User: What surface does the binder cover? The target is DNA primase from Oscillospiraceae: MYRHYPEELIEEIRISNDILSVVGEYVKLERKGKNYFGLCPFHSEKTPSFSVDPSKQLYYCFGCGKGGSVIQFVMDAENLDYIEAIKLLAERARIQLPEGSSEEERNIARKSRSF

The starting design is a 77-residue minibinder: PSEKEIDAVGEKGIAAFGKNHPEIGKQMMGIVKEAKKTGDYDLGDKKAEALAKKLSLRAAAHFYIIYNYVVEKAKQQ

Predicted complex (target, then binder):
């Protein structure tokens, strides 16, 4: 886990990126009770086994076992590490991160604009 | 997805969670049973949240998805 960003800032980034909105860019979700269901974007399947709890802002796929917050979802969907995913989500939410700029950080920012 | 597909996914999820977290899975079922008996699902939700704090993020995601399913089934009976 990356420790250079304050926990409060990471939490702000997480809550500013609604998991239904983010996941909905990759998966057609349908509401069933308190959960939303769809086909998992991480493995091939015909029966929906990918679920989202919008109240807790968590997802889990019963088919492949992937799950977590919107941060983990972006890590898996974009093949990013934790810091890269945080930077992408911060830019998506227009939250400025403390300076630590590198060529890698600017490359991530360019990718998020292509979404 | 069909109601049959949702039920199959829910039952599979419960079984998988119980294999990896048998004690917490048992406690979750107890919370739902008590909430149904008393009608106090708000208290059940608070107890479930406390229980989920013992889990990793991935396991908590699994937990809440099946918890929501089990609660909905309990309310339908």
């Amino acid at each position: 886990m990356y420790r250079h960003y304050p926990e409060e800032l990471i939490e702000e980034i997480r809550i500013s990126n609604d998991i239904l909105s983010v996941v909905g860019e990759y998966v057609k979700l349908e509401r069933k009770g308190k959960n939303y269901f769809g086909l998992c974007p991480f493995h091939s399947e015909k029966t929906p086994s990918f679920s989202v709890d919008p109240s807790k802002q968590l997802y889990y796929c019963f088919g492949c076992g992937k799950g977590g917050s919107v941060i983990q979802f972006v890590m898996d969907a974009e093949n990013l590490d934790y810091i890269e995913a945080i930077k992408l989500l911060a830019e998506r939410a227009r939250i400025q991160l403390p300076e630590g700029s590198s060529e890698e950080e600017r490359n991530i920012a360019r990718k998020s604009r292509s979404f | 997805p069909s109601e049959k597909e949702i039920d199959a996914v829910g039952e599979k999820g419960i079984a998988a969670f119980g294999k990896n977290h048998p004690e917490i899975g048992k406690q979750m079922m107890g919370i739902v049973k008590e909430a149904k008996k008393t009608g106090d699902y708000d208290l059940g939700d608070k107890k479930a949240e406390a229980l989920a704090k013992k889990l990793s993020l991935r396991a908590a995601a699994h937990f809440y998805i099946i918890y929501n399913y089990v609660v909905e089934k309990a309310k339908q009976q």

Advisor: It covers a set of strands and loops, including the target's Phe37, Leu58, Tyr60 and Phe62, mainly using its first and fourth helices. All structures and outcomes here are computed, not measured.

User: The first trial swaps binder tyrosine 64 to arginine. The ring rests against target Lys56 and Leu58.

Advisor: Predicted affinity falls sharply. Arginine touches both, but brings a positive charge close to Lys56, so repulsion is a likely cause.

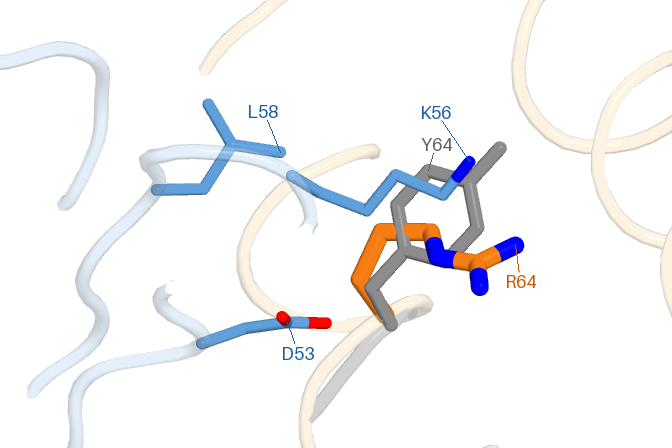
Tyrosine 64 (gray) to arginine (orange), with target Asp53, Lys56 and Leu58 in blue. The close-ups each come from a single predicted structure, whose polar contacts are dashed; the text goes by what most predictions agree on, which may be fewer bonds.

User: What about glutamate 49 to alanine, in the binder's third helix? It only grazes target Lys56.

Advisor: That is predicted to bind worse. Alanine makes no steady contact, and binder Glu5 loses target Thr47, but these small changes leave the cause uncertain.

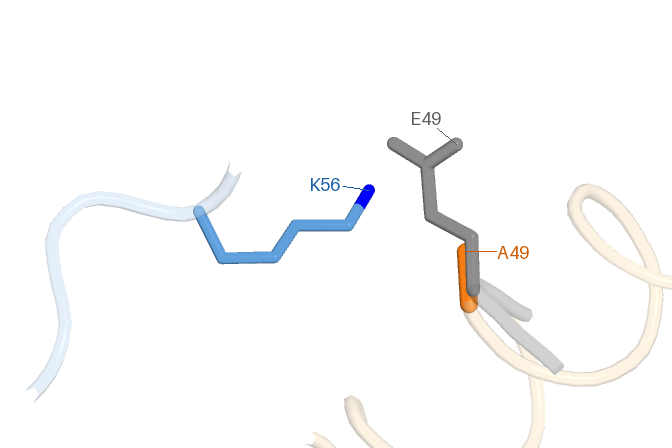
Glutamate 49 to alanine, near target Lys56.

User: And binder arginine 58 to lysine? It lies against target Gly67 and hydrogen-bonds to the Gly65 backbone.

Advisor: Predicted affinity rises, and this becomes the parent sequence, the base for further swaps. Lysine gives up the hydrogen bond but adds packing on target Tyr60, which may help. Binder Asp45 also gains a salt bridge with target Lys34.

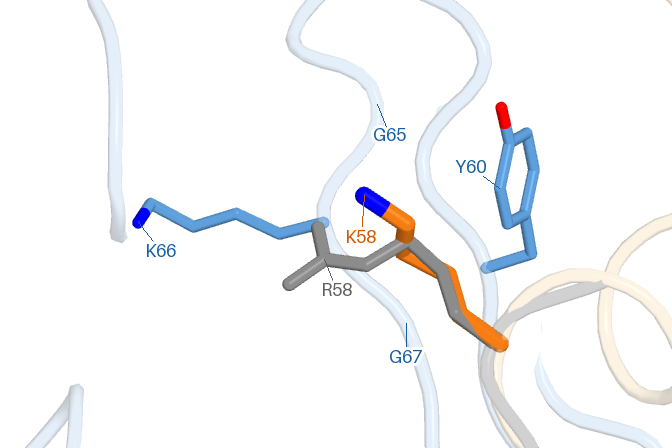
Arginine 58 to lysine, with target Tyr60 and Gly65 to Gly67.

User: Next is binder asparagine 68 to tyrosine. It touches target Lys34 and hydrogen-bonds to Asn35 and Asp53.

Advisor: By the model, this is far less likely to bind, and no reliable pose emerges. The bulky ring probably cannot reproduce the small amide's hydrogen bonds.

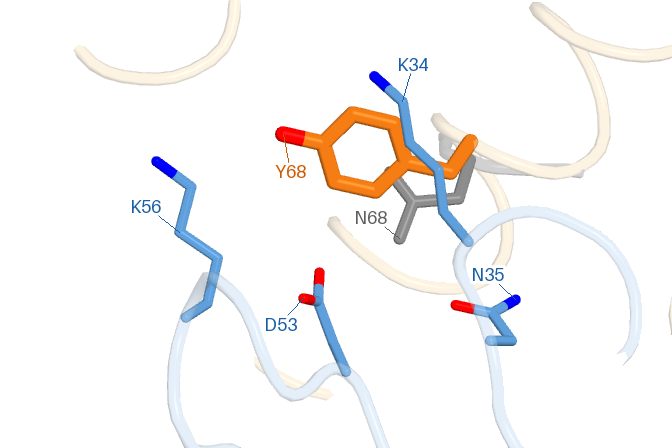
Asparagine 68 to tyrosine, overlaid on the parent's pose, with target Lys34, Asn35, Asp53 and Lys56.

User: Binder histidine 62 to methionine? It sits against target Tyr60 and Phe62, hydrogen-bonding to the tyrosine.

Advisor: The swap is computed to be favorable and is carried forward. Methionine loses the bond but touches both rings, which may prefer a flexible, nonpolar partner. Binder Ile65 shifts toward target Tyr59 and Tyr60, and binder Lys58 now bonds to the Gly65 backbone.

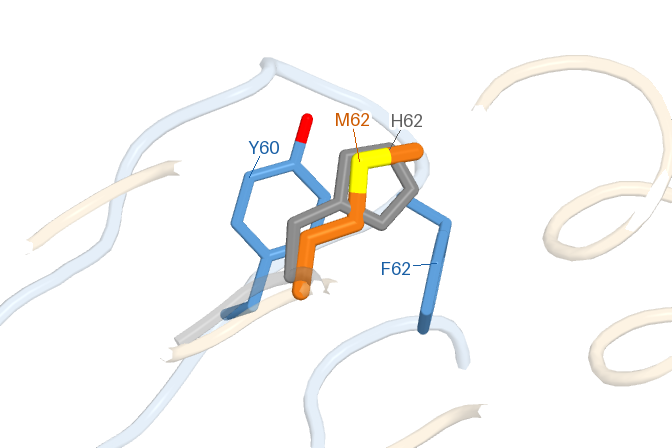
Histidine 62 to methionine, beside target Tyr60 and Phe62.

User: Binder glutamate 3 forms a salt bridge with target Lys32. How does glutamate 3 to methionine fare?

Advisor: Predicted affinity holds steady, so the parent sequence stays. Methionine has no lasting target contact, suggesting the bridge contributes little.

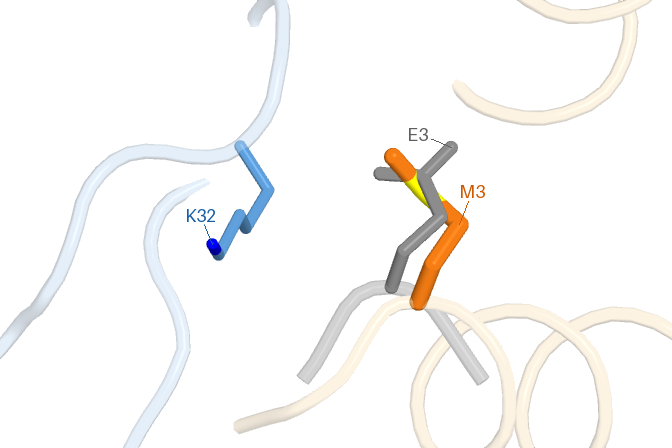
Glutamate 3 to methionine, near target Lys32.

User: Binder glutamate 49 now has a salt bridge with target Lys56. What about glutamate 49 to lysine?

Advisor: It is predicted to bind about as well, and is not kept. The contact disappears, so this bridge also seems dispensable, and lost charge pairing is a poor explanation for the alanine result.

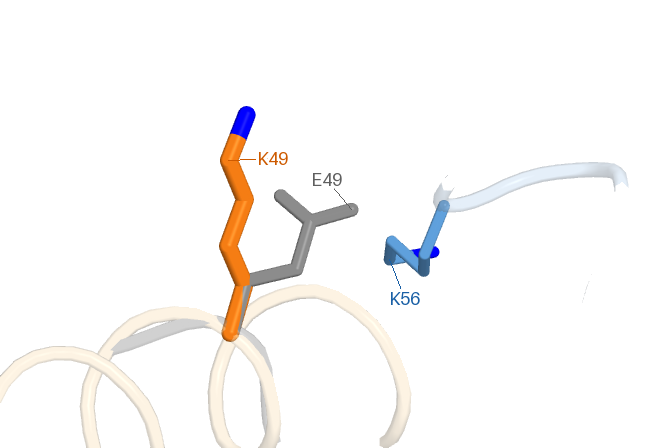
Glutamate 49 to lysine, near target Lys56.

User: And binder lysine 58 to serine? Lysine lies along target Tyr60 and Gly67 and bonds to the Gly65 backbone.

Advisor: The variant is predicted to bind worse. Serine only brushes those residues, probably because it is too short.

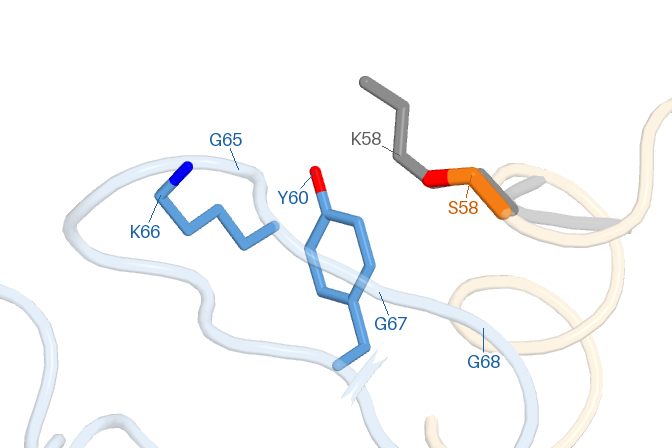
Lysine 58 to serine, with target Tyr60 and Gly65 to Gly68.

User: Back at the binder residue paired with target Lys56, what does glutamate 49 to aspartate do?

Advisor: The computed effect is neutral, and the parent sequence stands. The shorter acid still forms the salt bridge.

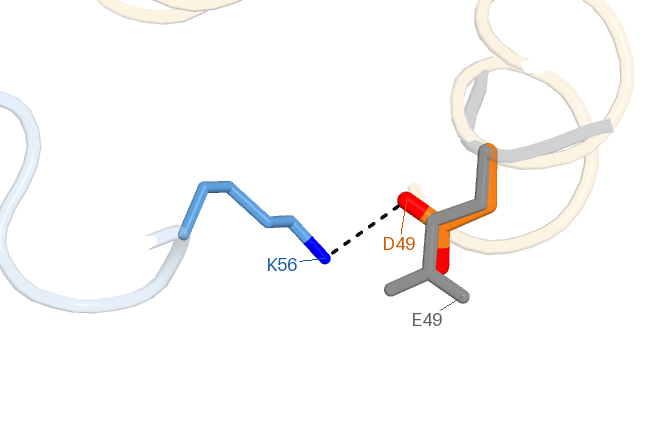
Glutamate 49 to aspartate, beside target Lys56.

User: Binder isoleucine 65 to histidine? It nestles against target Ser51, Tyr59, Tyr60 and Phe62, with a backbone hydrogen bond to Asn35.

Advisor: That is computed to be strongly unfavorable. Histidine hydrogen-bonds to target Ser51 and the backbone from Ser51 to Asp53, but the Asn35 bond goes. The new bonds may not repay burying a polar ring among aromatic residues.

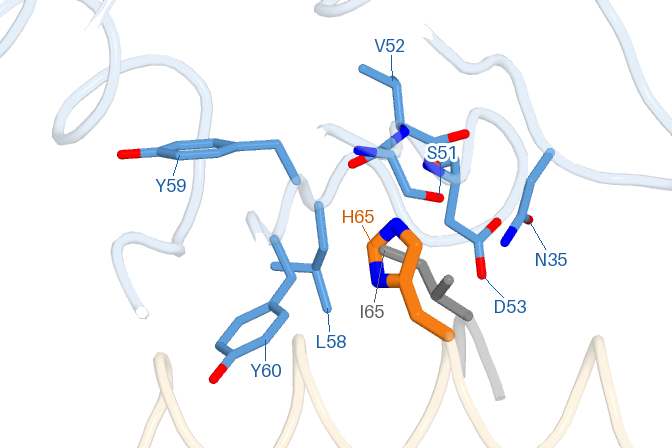
Isoleucine 65 to histidine, with target Asn35, Ser51 to Asp53 and Leu58 to Tyr60.

User: What about binder alanine 61 to proline? Alanine touches target Leu58.

Advisor: Predicted affinity falls steeply. Proline keeps that contact, but binder Leu57 loses target Leu58 and Gly68. Lacking a backbone amide hydrogen, proline may distort the fourth helix.

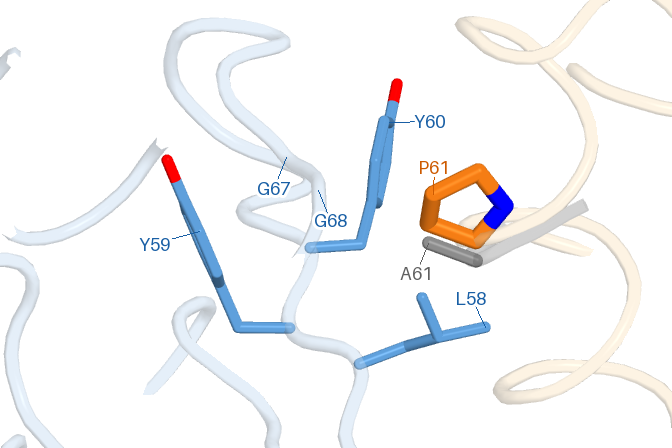
Alanine 61 to proline, with target Leu58 to Tyr60, Gly67 and Gly68.

User: And binder leucine 57 to tryptophan? Leucine fits against target Leu58 and Gly68.

Advisor: It is predicted to bind much worse. Tryptophan keeps target Leu58 but trades Gly68 for Arg14 and Ser69, while binder Lys58 loses its hydrogen bond. The ring is probably too large for this spot.

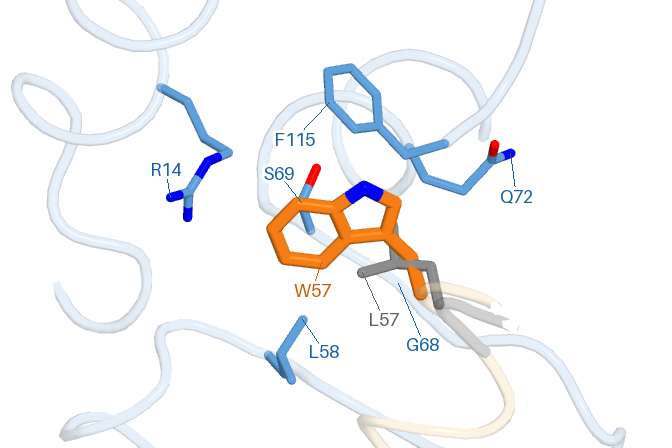
Leucine 57 to tryptophan, with target Arg14, Leu58, Gly68, Ser69, Gln72 and Phe115.

User: This trial swaps glycine 10 to methionine in the binder's first helix. Glycine has no steady target contact.

Advisor: The model makes this more likely to bind, and it joins the parent sequence. Methionine reaches target Phe37 and Phe62, presumably filling a nonpolar gap. It also suits a helix better than glycine does.

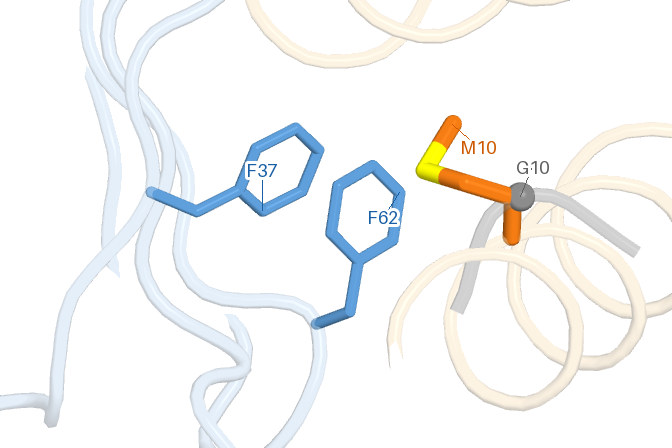
Glycine 10 to methionine, beside target Phe37 and Phe62.

User: Binder isoleucine 6 to methionine? It leans on target Lys32 and Phe37.

Advisor: Predicted affinity is essentially unchanged, so isoleucine stays. Methionine covers the same pair, suggesting some freedom of shape.

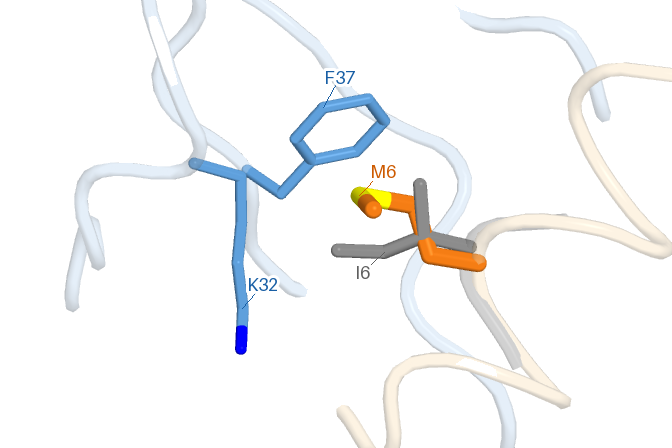
Isoleucine 6 to methionine, with target Lys32 and Phe37.

User: How about binder alanine 61 to valine, at the contact with target Leu58?

Advisor: By the model, it is much less likely to bind. Valine adds target Tyr59 and Tyr60, but binder Leu57 loses its contacts, as with proline. Anything larger than alanine may wedge this end of the helix away.

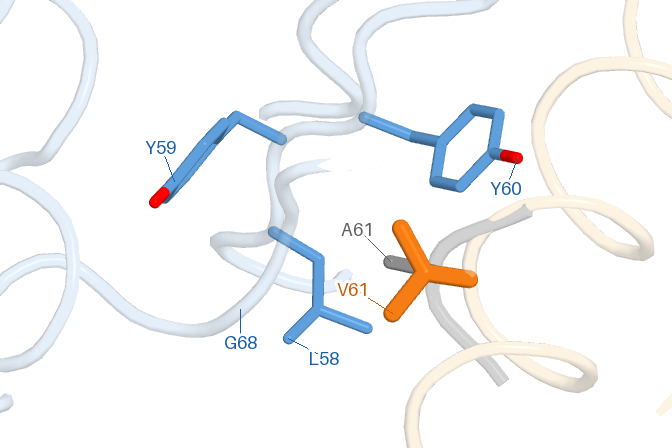
Alanine 61 to valine, with target Leu58 to Tyr60 and Gly68.

User: And binder tyrosine 64 to valine, where the ring meets target Lys56 and Leu58?

Advisor: The swap is computed to be neutral and is not adopted. Valine touches both, plus target Asp53. The ring seems optional, supporting charge as arginine's problem.

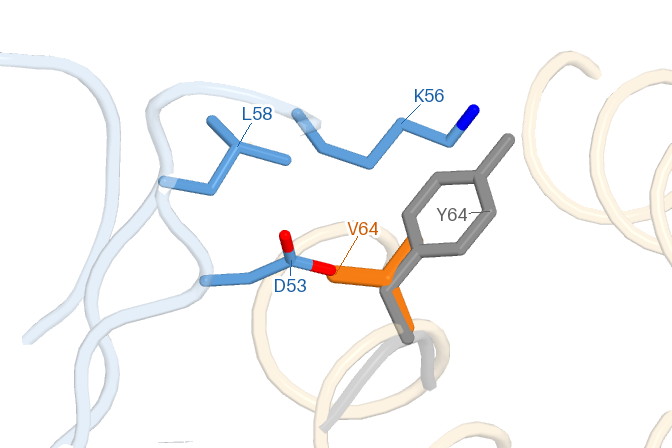
Tyrosine 64 to valine, with target Asp53, Lys56 and Leu58.

User: What of binder isoleucine 6 to valine, against target Lys32 and Phe37?

Advisor: It is predicted to bind similarly, leaving the parent sequence in place. Valine keeps both contacts, so a smaller nonpolar group appears sufficient.

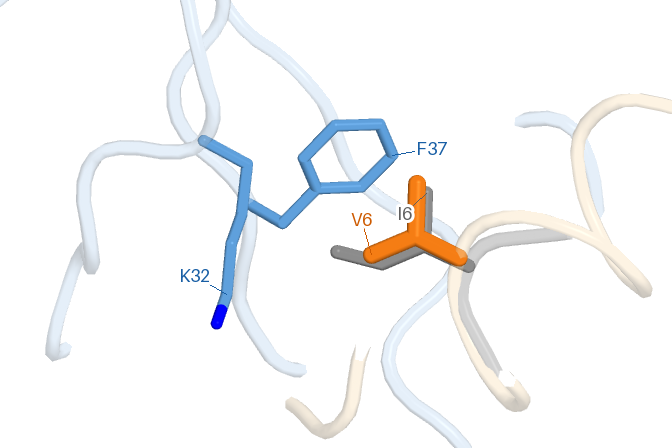
Isoleucine 6 to valine, with target Lys32 and Phe37.

User: And binder lysine 58 to asparagine? Lysine now touches target Tyr60, Lys66 and Gly67 and bonds to the Gly65 backbone.

Advisor: Predicted affinity barely moves, and lysine stays. Asparagine rests on target Tyr60 and hydrogen-bonds to the Gly65 and Gly67 backbones. Firm Tyr60 contact, which arginine and serine lack, may matter more than charge.

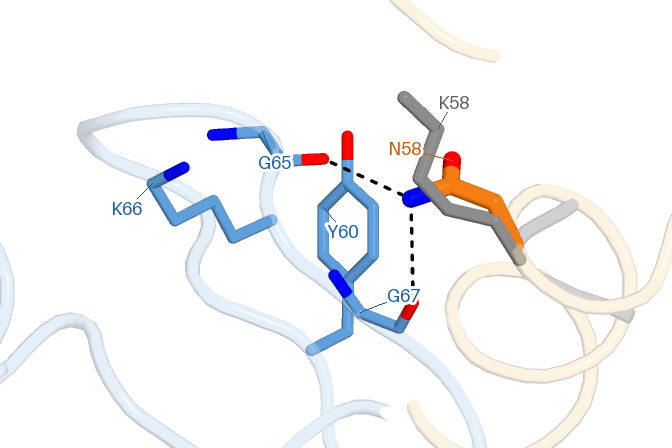
Lysine 58 to asparagine, with target Tyr60 and Gly65 to Gly67.

User: Which design comes out best overall?

Advisor: The one combining arginine 58 to lysine, histidine 62 to methionine and glycine 10 to methionine. It is predicted to bind far better than the start, with a confidently modelled interface: PSEKEIDAVMEKGIAAFGKNHPEIGKQMMGIVKEAKKTGDYDLGDKKAEALAKKLSLKAAAMFYIIYNYVVEKAKQQ

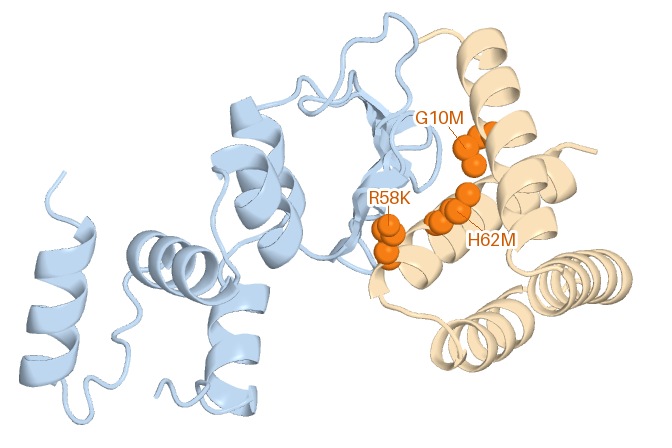
The final complex, with the target pale blue, the binder pale orange and the changed side chains as orange spheres.

User: So what does this target want from a binder?

Advisor: The predictions favor nonpolar cover for the target's Phe37, Tyr60 and Phe62, supplied by binder Met10, Met62 and Ile65, with isoleucine, valine or methionine at binder position 6. Along the fourth helix, they favor leucine at 57, little alanine at 61, lysine or asparagine at 58 to reach target Tyr60, and tyrosine or valine at 64. Binder Asn68 supplies hydrogen bonds to target Asn35 and Asp53.

They disfavor bulky rings at binder positions 57 and 68, proline or valine at 61, serine at 58, histidine at 65 and arginine at 64, beside target Lys56. The salt bridges from binder positions 3 and 49 appear optional, though alanine at 49 is computed to be unfavorable.